# Designing a minibinder against a Rap1a immunity protein domain

The surface this minibinder covers has two parts: a helical face, where a phenylalanine and neighbouring valines lie among charged residues, and an adjoining loop that leads into another helix. It belongs to a Rap1a immunity protein domain-containing protein from Oceanospirillaceae.

Target sequence, possibly a single domain of the protein: MKFIYGLLVATLVMSPLLASESEIETKYHAFGMGVTKCVEVNENIEKEEFQFVLKVWLTGYMTAVNSILNKHSIGLSGPDIGRSIEAIRSYCTVPSNEQGSISEAAETYWRGRINEMTTTVAQ

Starting binder, 92 residues: MTVKEIIEELLDKVRDLRDDDDEDDEEKFDDLRFSAAEDIFDILDDGGDSDDNRLAYKFFAVMFEAFEMTPDPSDGDDALEAFESKLEAVLA

The two are predicted to dock like this:
Amino acid sequence: MKFIYGLLVATLVMSPLLASESEIETKYHAFGMGVTKCVEVNENIEKEEFQFVLKVWLTGYMTAVNSILNKHSIGLSGPDIGRSIEAIRSYCTVPSNEQGSISEAAETYWRGRINEMTTTVAQ
Amino acid sequence: MTVKEIIEELLDKVRDLRDDDDEDDEEKFDDLRFSAAEDIFDILDDGGDSDDNRLAYKFFAVMFEAFEMTPDPSDGDDALEAFESKLEAVLA
């Protein structure tokens, strides 16, 4: 029992590393609407022109996602624009993500989805 | 429903909008084109075929061109005519 608090303290001391690593940096350049920051997303996501431009950008993004899935013999029948929009909206409303970008929001969601879809058989 | 059919219906509605003497607003035009865009994205999400995807791409180009047209009160009819003409080209 007394050794449990030592483990918790060690975990909390390592939190600066987690906070440092929670600051997301893409290792590649984002293009087009992918560079748009969540501050702008939160201001504009309900505007019809903004949504249209974002949805078009997502059709291209989802082609790349589908290419990755195809390497695992999986395929999307459509670009899943609706879920992608909701994922970006949800990501951008989190206060710590306010300086994040559309590309970071989309990658966060689709990396998780790809992992789920490619490992579900093992479960 | 196909992307072609949605574009055909939009074209008819744009022609009707142009024919009305009481055509009073850019809002009706925006409502028509963005409603069609929503329907097109829904078709793609449900698994559009190669024609759906090809026509959607051409429609997206028409929408982007329309965004660059700044409606002047004296030029509003020209914007509708240009949009109609470009939709006809998509369907050709």
């Amino acid at each position: 029992m007394k050794f449990i608090y030592g483990l918790l303290v060690a975990t909390l001391v390592m939190s600066p590393l987690l906070a440092s690593e929670s600051e997301i940096e893409t290792k590649y350049h984002a293009f087009g609407m992918g560079v748009t920051k969540c501050v702008e997303v939160n201001e504009n996501i309900e505007k019809e022109e903004f949504q249209f431009v974002l949805k078009v950008w997502l059709t291209g993004y989802m082609t790349a996602v589908n290419s990755i899935l195809n390497k695992h013999s999986i395929g999307l029948s459509g670009p899943d624009i609706g879920r992608s929009i909701e994922a970006i909206r949800s990501y951008c409303t989190v206060p710590s993500n306010e300086q994040g970008s559309i590309s970071e929001a989309a990658e966060t969601y689709w990396r998780g989805r790809i992992n789920e879809m490619t490992t579900t058989v093992a479960q | 429903m196909t992307v072609k059919e949605i574009i055909e219906e939009l074209l008819d509605k744009v022609r009707d909008l142009r024919d009305d003497d009481d055509e009073d607003d850019e809002e009706k035009f925006d409502d028509l084109r963005f409603s069609a865009a929503e329907d097109i994205f829904d078709i793609l999400d449900d698994g559009g075929d190669s024609d759906d995807n090809r026509l959607a791409y051409k429609f997206f180009a028409v929408m982007f061109e329309a965004f660059e047209m700044t409606p002047d009160p004296s030029d509003g009819d020209d914007a509708l005519e240009a949009f109609e003409s470009k939709l006809e080209a998509v369907l050709a």

All structures and binding outcomes here are computer predictions, not measurements.

In the starting design, which is the first lead, binder helix 2 (Phe34, Ala37, Phe41) and helix 3 (Phe60, Met63, Phe64, Phe67) surround target Phe52. To one side lie the target's acidic Glu48 and Glu49. To the other, binder Leu44 rests on target Pro79, and binder Asp45 hydrogen-bonds to the backbone of target Asp80, Ile81 and Gly82.

## 1. L44V/F64L

L44V/F64L ranks lower than the starting design. Val44 still meets target Pro79, but Leu64 reaches only target Phe52, whereas phenylalanine also covers Val53 and Val56. Binder Asp45 loses its hydrogen bond to target Gly82 and sits near the like-charged Asp80. These losses appear to outweigh new packing by binder Phe41 and Phe67, though neither substitution is tested separately.

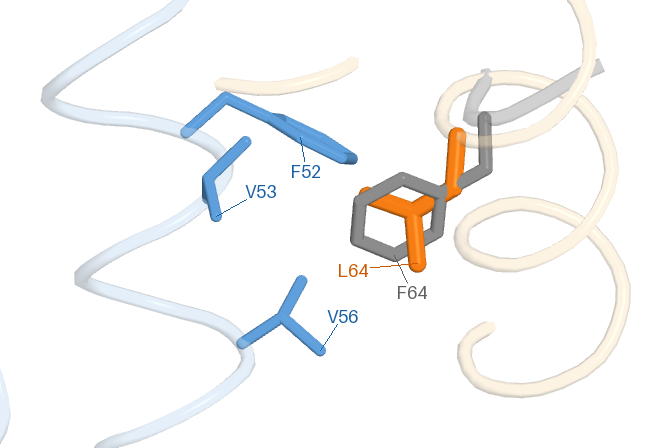
F64L beside target Phe52, Val53 and Val56, with the old side chain gray, the new one orange and target residues blue. Each close-up shows one of several predicted models, with close polar atoms joined by dashes; the text follows the consensus of the predictions, so the two can differ.

## 2. F60K/F64I/F67H

The predicted effect of F60K/F64I/F67H is negative. In the current lead, these helix 3 rings together cover target Glu49, Phe52, Val53 and Val56. The variant cannot be placed reliably, so its contacts are unknown. A charged lysine facing Phe52 and Val56 is one plausible cost.

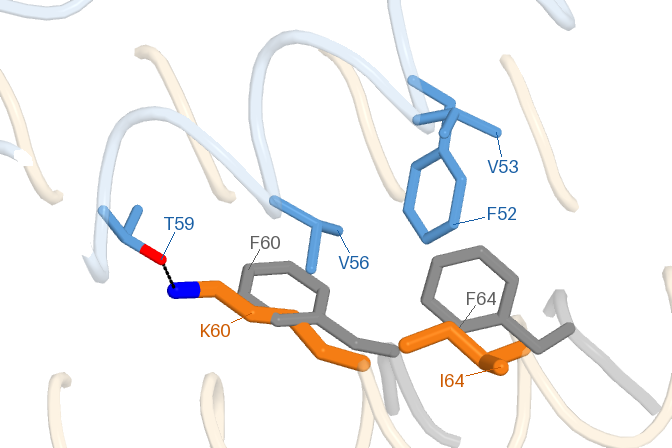
F60K and F64I with target Phe52, Val53, Val56 and Thr59.

## 3. F41Q/G47T

F41Q/G47T brings a large predicted loss. Binder Phe41 lies against target Phe52 and Lys55, while Gly47, in a binder loop, grazes target Ser77 and Gly78. No dependable complex emerges for the variant. Glutamine probably replaces the ring's nonpolar surface poorly, and threonine may restrict the loop.

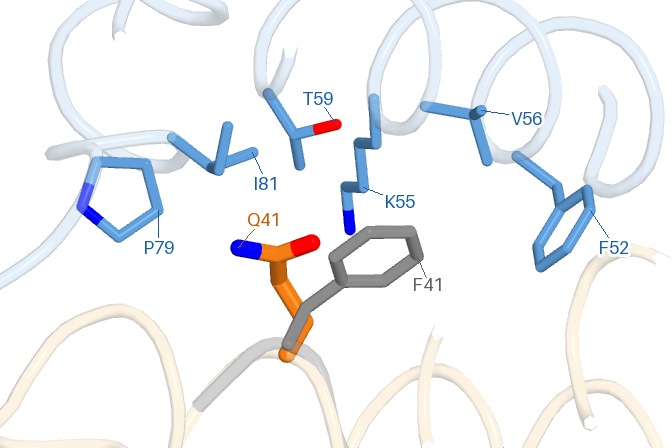
F41Q overlaid on the lead's pose, near target Phe52, Lys55 and Ile81.

## 4. F41E/G47Q/F67K

F41E/G47Q/F67K is predicted to bind far worse. It removes rings that meet target Phe52 from both binder helices, changes the loop glycine, and leaves the binding geometry uncertain. Glu41 could in principle pair with target Lys55, but stripping water from a carboxylate beside Phe52 is likely to be expensive.

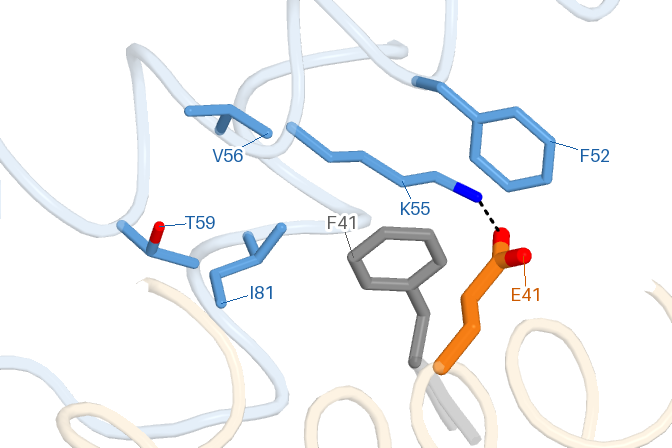
F41E among target Phe52, Lys55, Val56 and Ile81.

## 5. F41E/G47N/F60P

With F41E/G47N/F60P, the design ranks far lower. Besides changing Phe41 and the loop, it gives up binder Phe60, which sits against target Phe52 and Val56. Proline lacks the backbone NH that a helix uses for hydrogen bonding, so helix 3 may also be distorted, although there is no trustworthy pose to inspect.

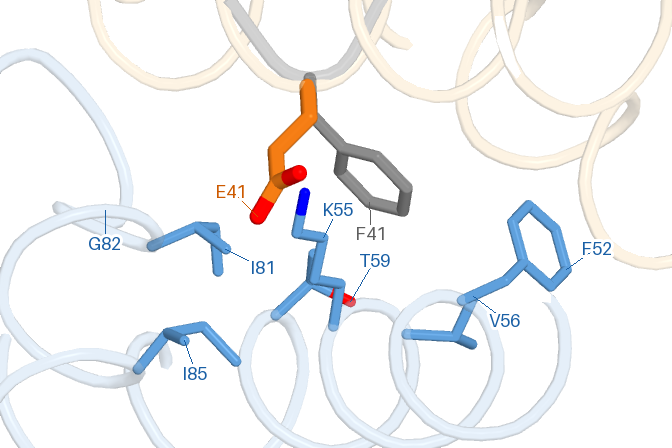
F41E superimposed on the lead's pose, with target Phe52, Lys55, Val56 and Ile81.

## 6. G48N/F64S

G48N/F64S is expected to reduce affinity. Binder loop position 48 goes from brushing target Ser77 to forming a backbone-to-backbone hydrogen bond with it, and binder Phe41, Tyr57 and Phe67 pick up packing. Ser64, however, hardly reaches target Phe52 and leaves Val53 and Val56 altogether. The lost hydrophobic cover seems to matter more than the additions.

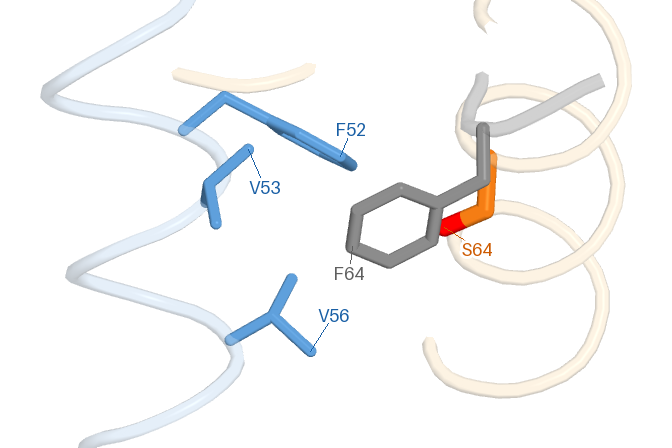
F64S opposite target Phe52, Val53 and Val56.

## 7. F34Y/Y57N/F67I

F34Y/Y57N/F67I gives a large predicted gain and becomes the current lead, with all three substitutions carried forward. Tyr34 keeps the old ring's contacts with target Glu48, Glu49 and Phe52, and Ile67 keeps those with Glu49 and Phe52. Binder position 57 has no consistent contact before or after, while Phe41 now also reaches target Val56.

Such similar contacts do not explain so large a change. Tyrosine's hydroxyl may suit the polar rim, and the smaller isoleucine may let the helices settle more closely, but no single substitution can take the credit.

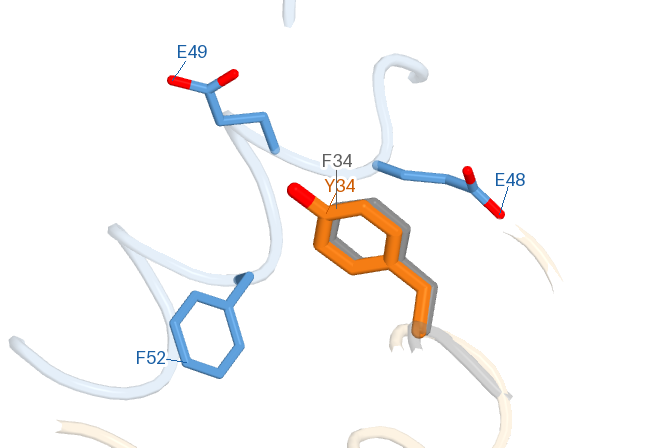
F34Y against target Glu48, Glu49 and Phe52.

## 8. G48P/P71R

G48P/P71R is predicted to bind better, and both substitutions join the current lead. Neither old residue steadily touches the target in the previous lead. Now Arg71, on helix 3, forms a salt bridge with target Glu49, and Pro48 lightly meets target Ser77 and Gly78. Charge pairing is an attractive explanation, but stiffening the loop or removing a helical proline could also contribute.

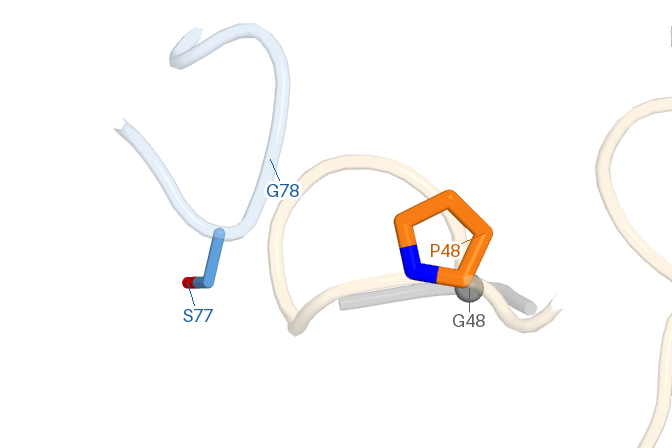
G48P next to target Ser77 and Gly78.

## 9. A37F/D45Y/P48Y

A37F/D45Y/P48Y ranks far below the current lead. Aromatic rings replace the small Ala37 against target Phe52, the backbone-binding Asp45, and Pro48 beside the target loop. The variant has no reliable placement, plausibly because the rings crowd the interface and tyrosine cannot reproduce aspartate's hydrogen bonds.

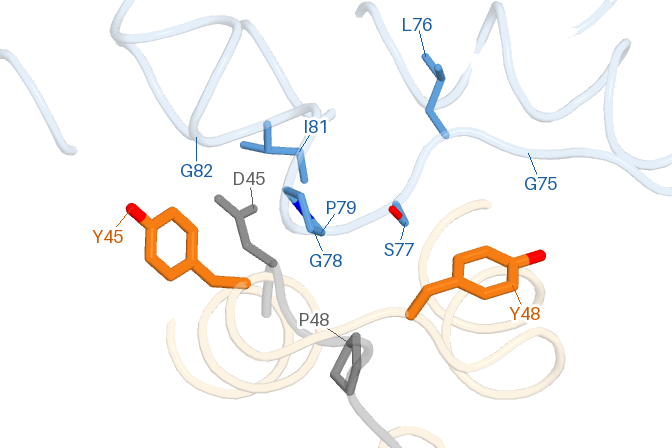
D45Y and P48Y near target Ser77, Gly78, Pro79, Ile81 and Gly82.

## 10. Y34F/F41D/R71K

For Y34F/F41D/R71K, the predicted effect is strongly negative. Its contacts cannot be read with confidence, but Y34F restores a starting residue and R71K retains a positive charge for target Glu49. Suspicion therefore falls on F41D, which puts a short acid where the current lead's ring fits among target Phe52, Lys55, Val56 and Ile81.

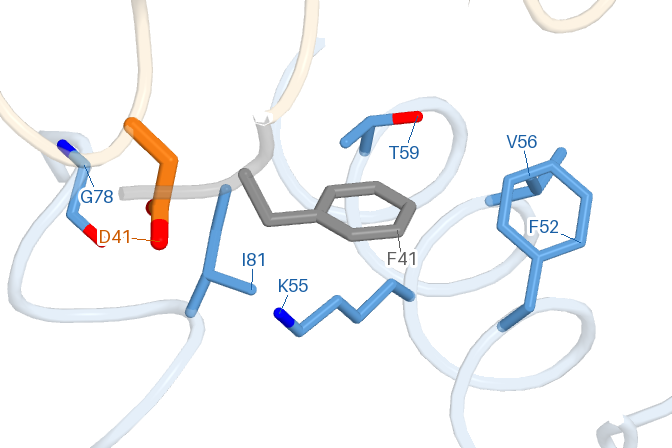
F41D with target Phe52, Lys55, Val56 and Ile81.

## 11. Y34K/L44S/F60W

Y34K/L44S/F60W is expected to reduce affinity sharply. No clear binding mode results. Lys34 might complement target Glu48 and Glu49, yet it sacrifices a ring against Phe52. Ser44 offers little nonpolar surface to target Pro79, and Trp60 may be too bulky beside target Phe52 and Val56.

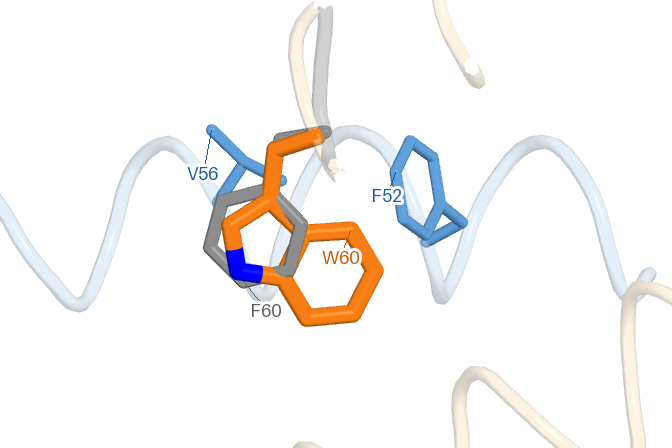
F60W laid onto the lead's pose, beside target Phe52 and Val56.

## 12. D21G/D39K/F64L

D21G/D39K/F64L ranks about level with the current lead and is not carried forward. Binder positions 21, in a loop, and 39, in helix 2, have no lasting target contact either way. Leu64 keeps target Phe52 and loses Val56.

Leucine thus seems tolerable here. The loss in variant 1 may reflect L44V, or the different background, in which Phe64 also touches target Val53.

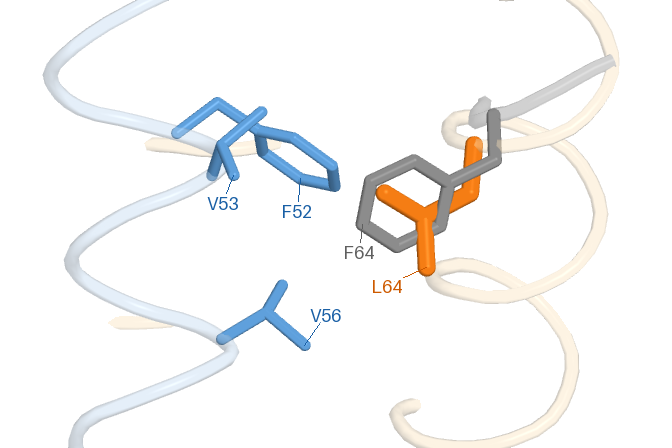
F64L facing target Phe52, Val53 and Val56.

## 13. D45L/I67Y

D45L/I67Y produces a large predicted loss. Leucine's side chain cannot accept the hydrogen bonds that binder Asp45 takes from the target backbone, and tyrosine returns bulk to the spot beside target Glu49 and Phe52. With the pose unresolved, the missing carboxylate is only the likelier suspect.

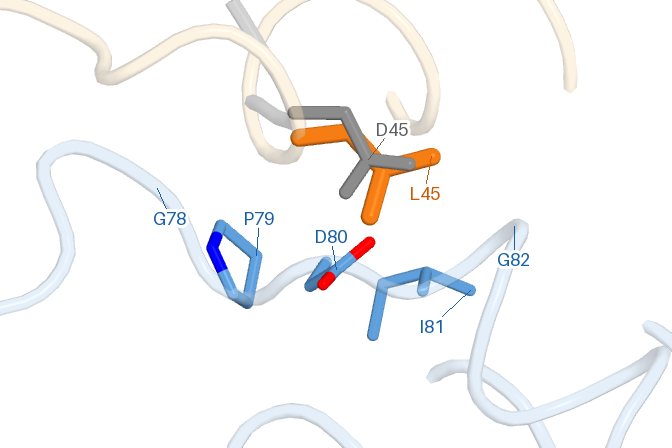
D45L overlaid on the lead's pose, at target Asp80, Ile81 and Gly82.

## 14. F41W/D45P/R71E

F41W/D45P/R71E is predicted to bind much worse. The complex is too uncertain to interpret, but each substitution has a possible cost. Tryptophan may overfill the space between target Phe52 and Ile81, proline removes Asp45's carboxylate and may bend helix 2, and Glu71 would turn attraction to target Glu49 into repulsion.

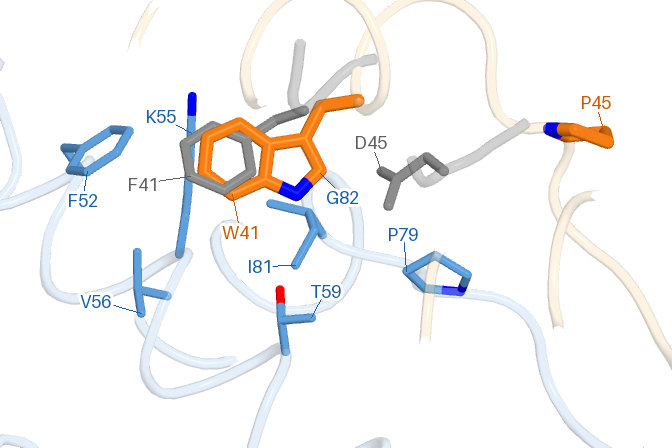
F41W and D45P with target Phe52, Lys55, Pro79, Ile81 and Gly82.

## 15. Y34G/F41M/D45G

Y34G/F41M/D45G ranks far lower. The glycines strip away side chains that engage both the target's acidic rim and its Asp80 to Gly82 backbone, and they probably loosen helix 2. Methionine keeps position 41 hydrophobic, but without a credible pose its own fit cannot be judged.

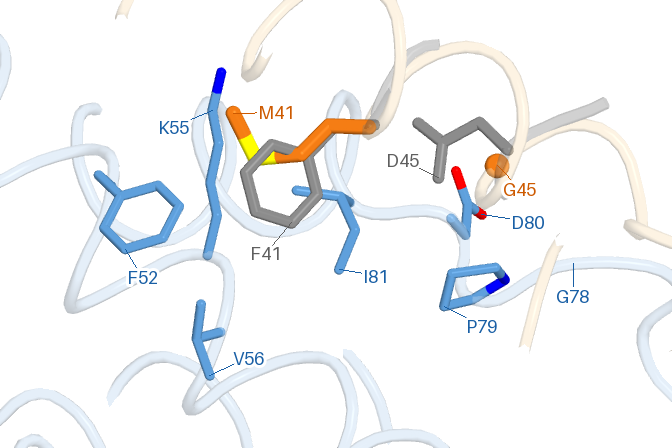
F41M and D45G superimposed on the lead's pose, near target Phe52, Val56, Asp80 and Ile81.

## 16. Y34W/F41L

The predicted effect of Y34W/F41L is strongly negative. Both positions touch target Phe52 in the current lead and both remain hydrophobic, yet the variant finds no convincing placement. Shape apparently matters too: leucine may not span the gap to target Ile81, or tryptophan may be too large beside Glu48 and Glu49.

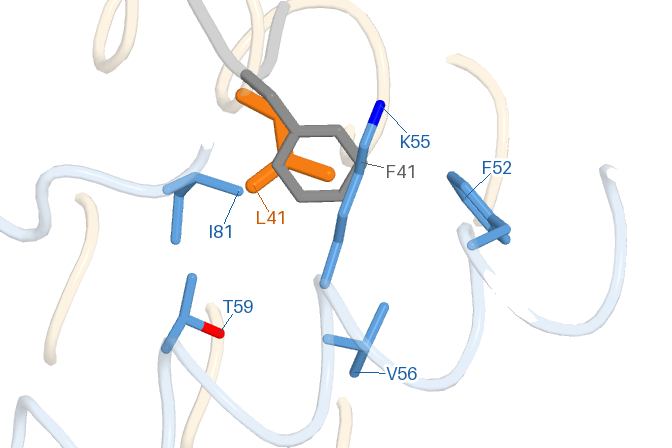
F41L among target Phe52, Lys55, Val56 and Ile81.

## 17. Y34P/G47S/F64L

Y34P/G47S/F64L is expected to reduce affinity greatly. Its contacts are uncertain, but F64L is tolerated in variant 12, which points to the other substitutions. Pro34 removes the ring against target Glu48, Glu49 and Phe52 and may kink helix 2, while Ser47 could alter the binder loop near target Ser77.

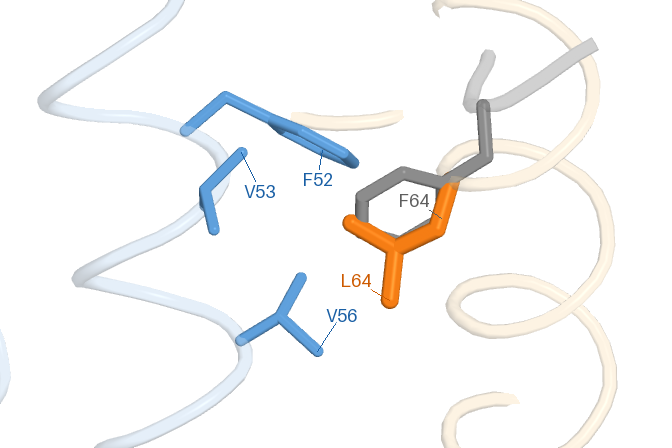
F64L alongside target Phe52, Val53 and Val56.

## What this target wants from a binder

The best design overall is variant 8, which carries F34Y/G48P/Y57N/F67I/P71R. It ranks far higher than the start and has a confidently predicted interface.

Final sequence: MTVKEIIEELLDKVRDLRDDDDEDDEEKFDDLRYSAAEDIFDILDDGPDSDDNRLANKFFAVMFEAIEMTRDPSDGDDALEAFESKLEAVLA

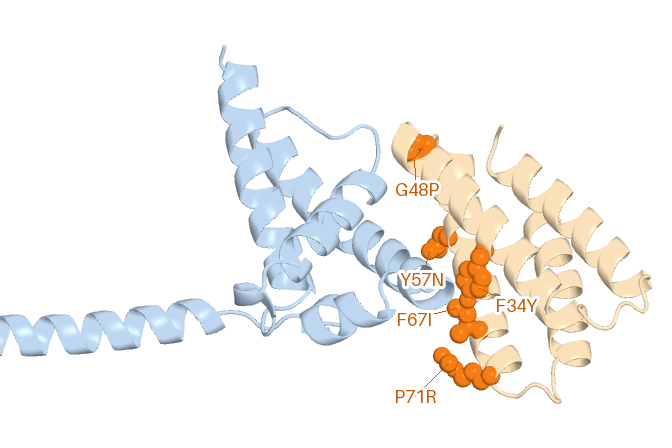
The whole final complex, with the target pale blue, the binder pale orange and side chains that differ from the start as orange spheres.

The predictions favor a closely fitted hydrophobic cradle around target Phe52 and Val56. On the binder, that means phenylalanine at 41 and 60, tyrosine at 34, a small residue at 37, and nonpolar side chains at 63, 64 and 67, with isoleucine at 67 and either phenylalanine or leucine at 64. At the target loop, they favor keeping Leu44 against Pro79 and Asp45 as a hydrogen-bond acceptor for the backbone, with Gly47 and Pro48 nearby. At the acidic rim, they favor Arg71 opposite target Glu49. Binder Asp31 and Glu38 remain close to the like-charged target Glu48, and changing them is untested.

Because every variant combines substitutions, these preferences are inferences. The most consistent is to preserve Phe41 and Asp45, since every variant replacing either ranks far lower. The predictions also argue against charged or small polar residues in the cradle, oversized rings in snug positions, and new prolines or glycines within the binding helices.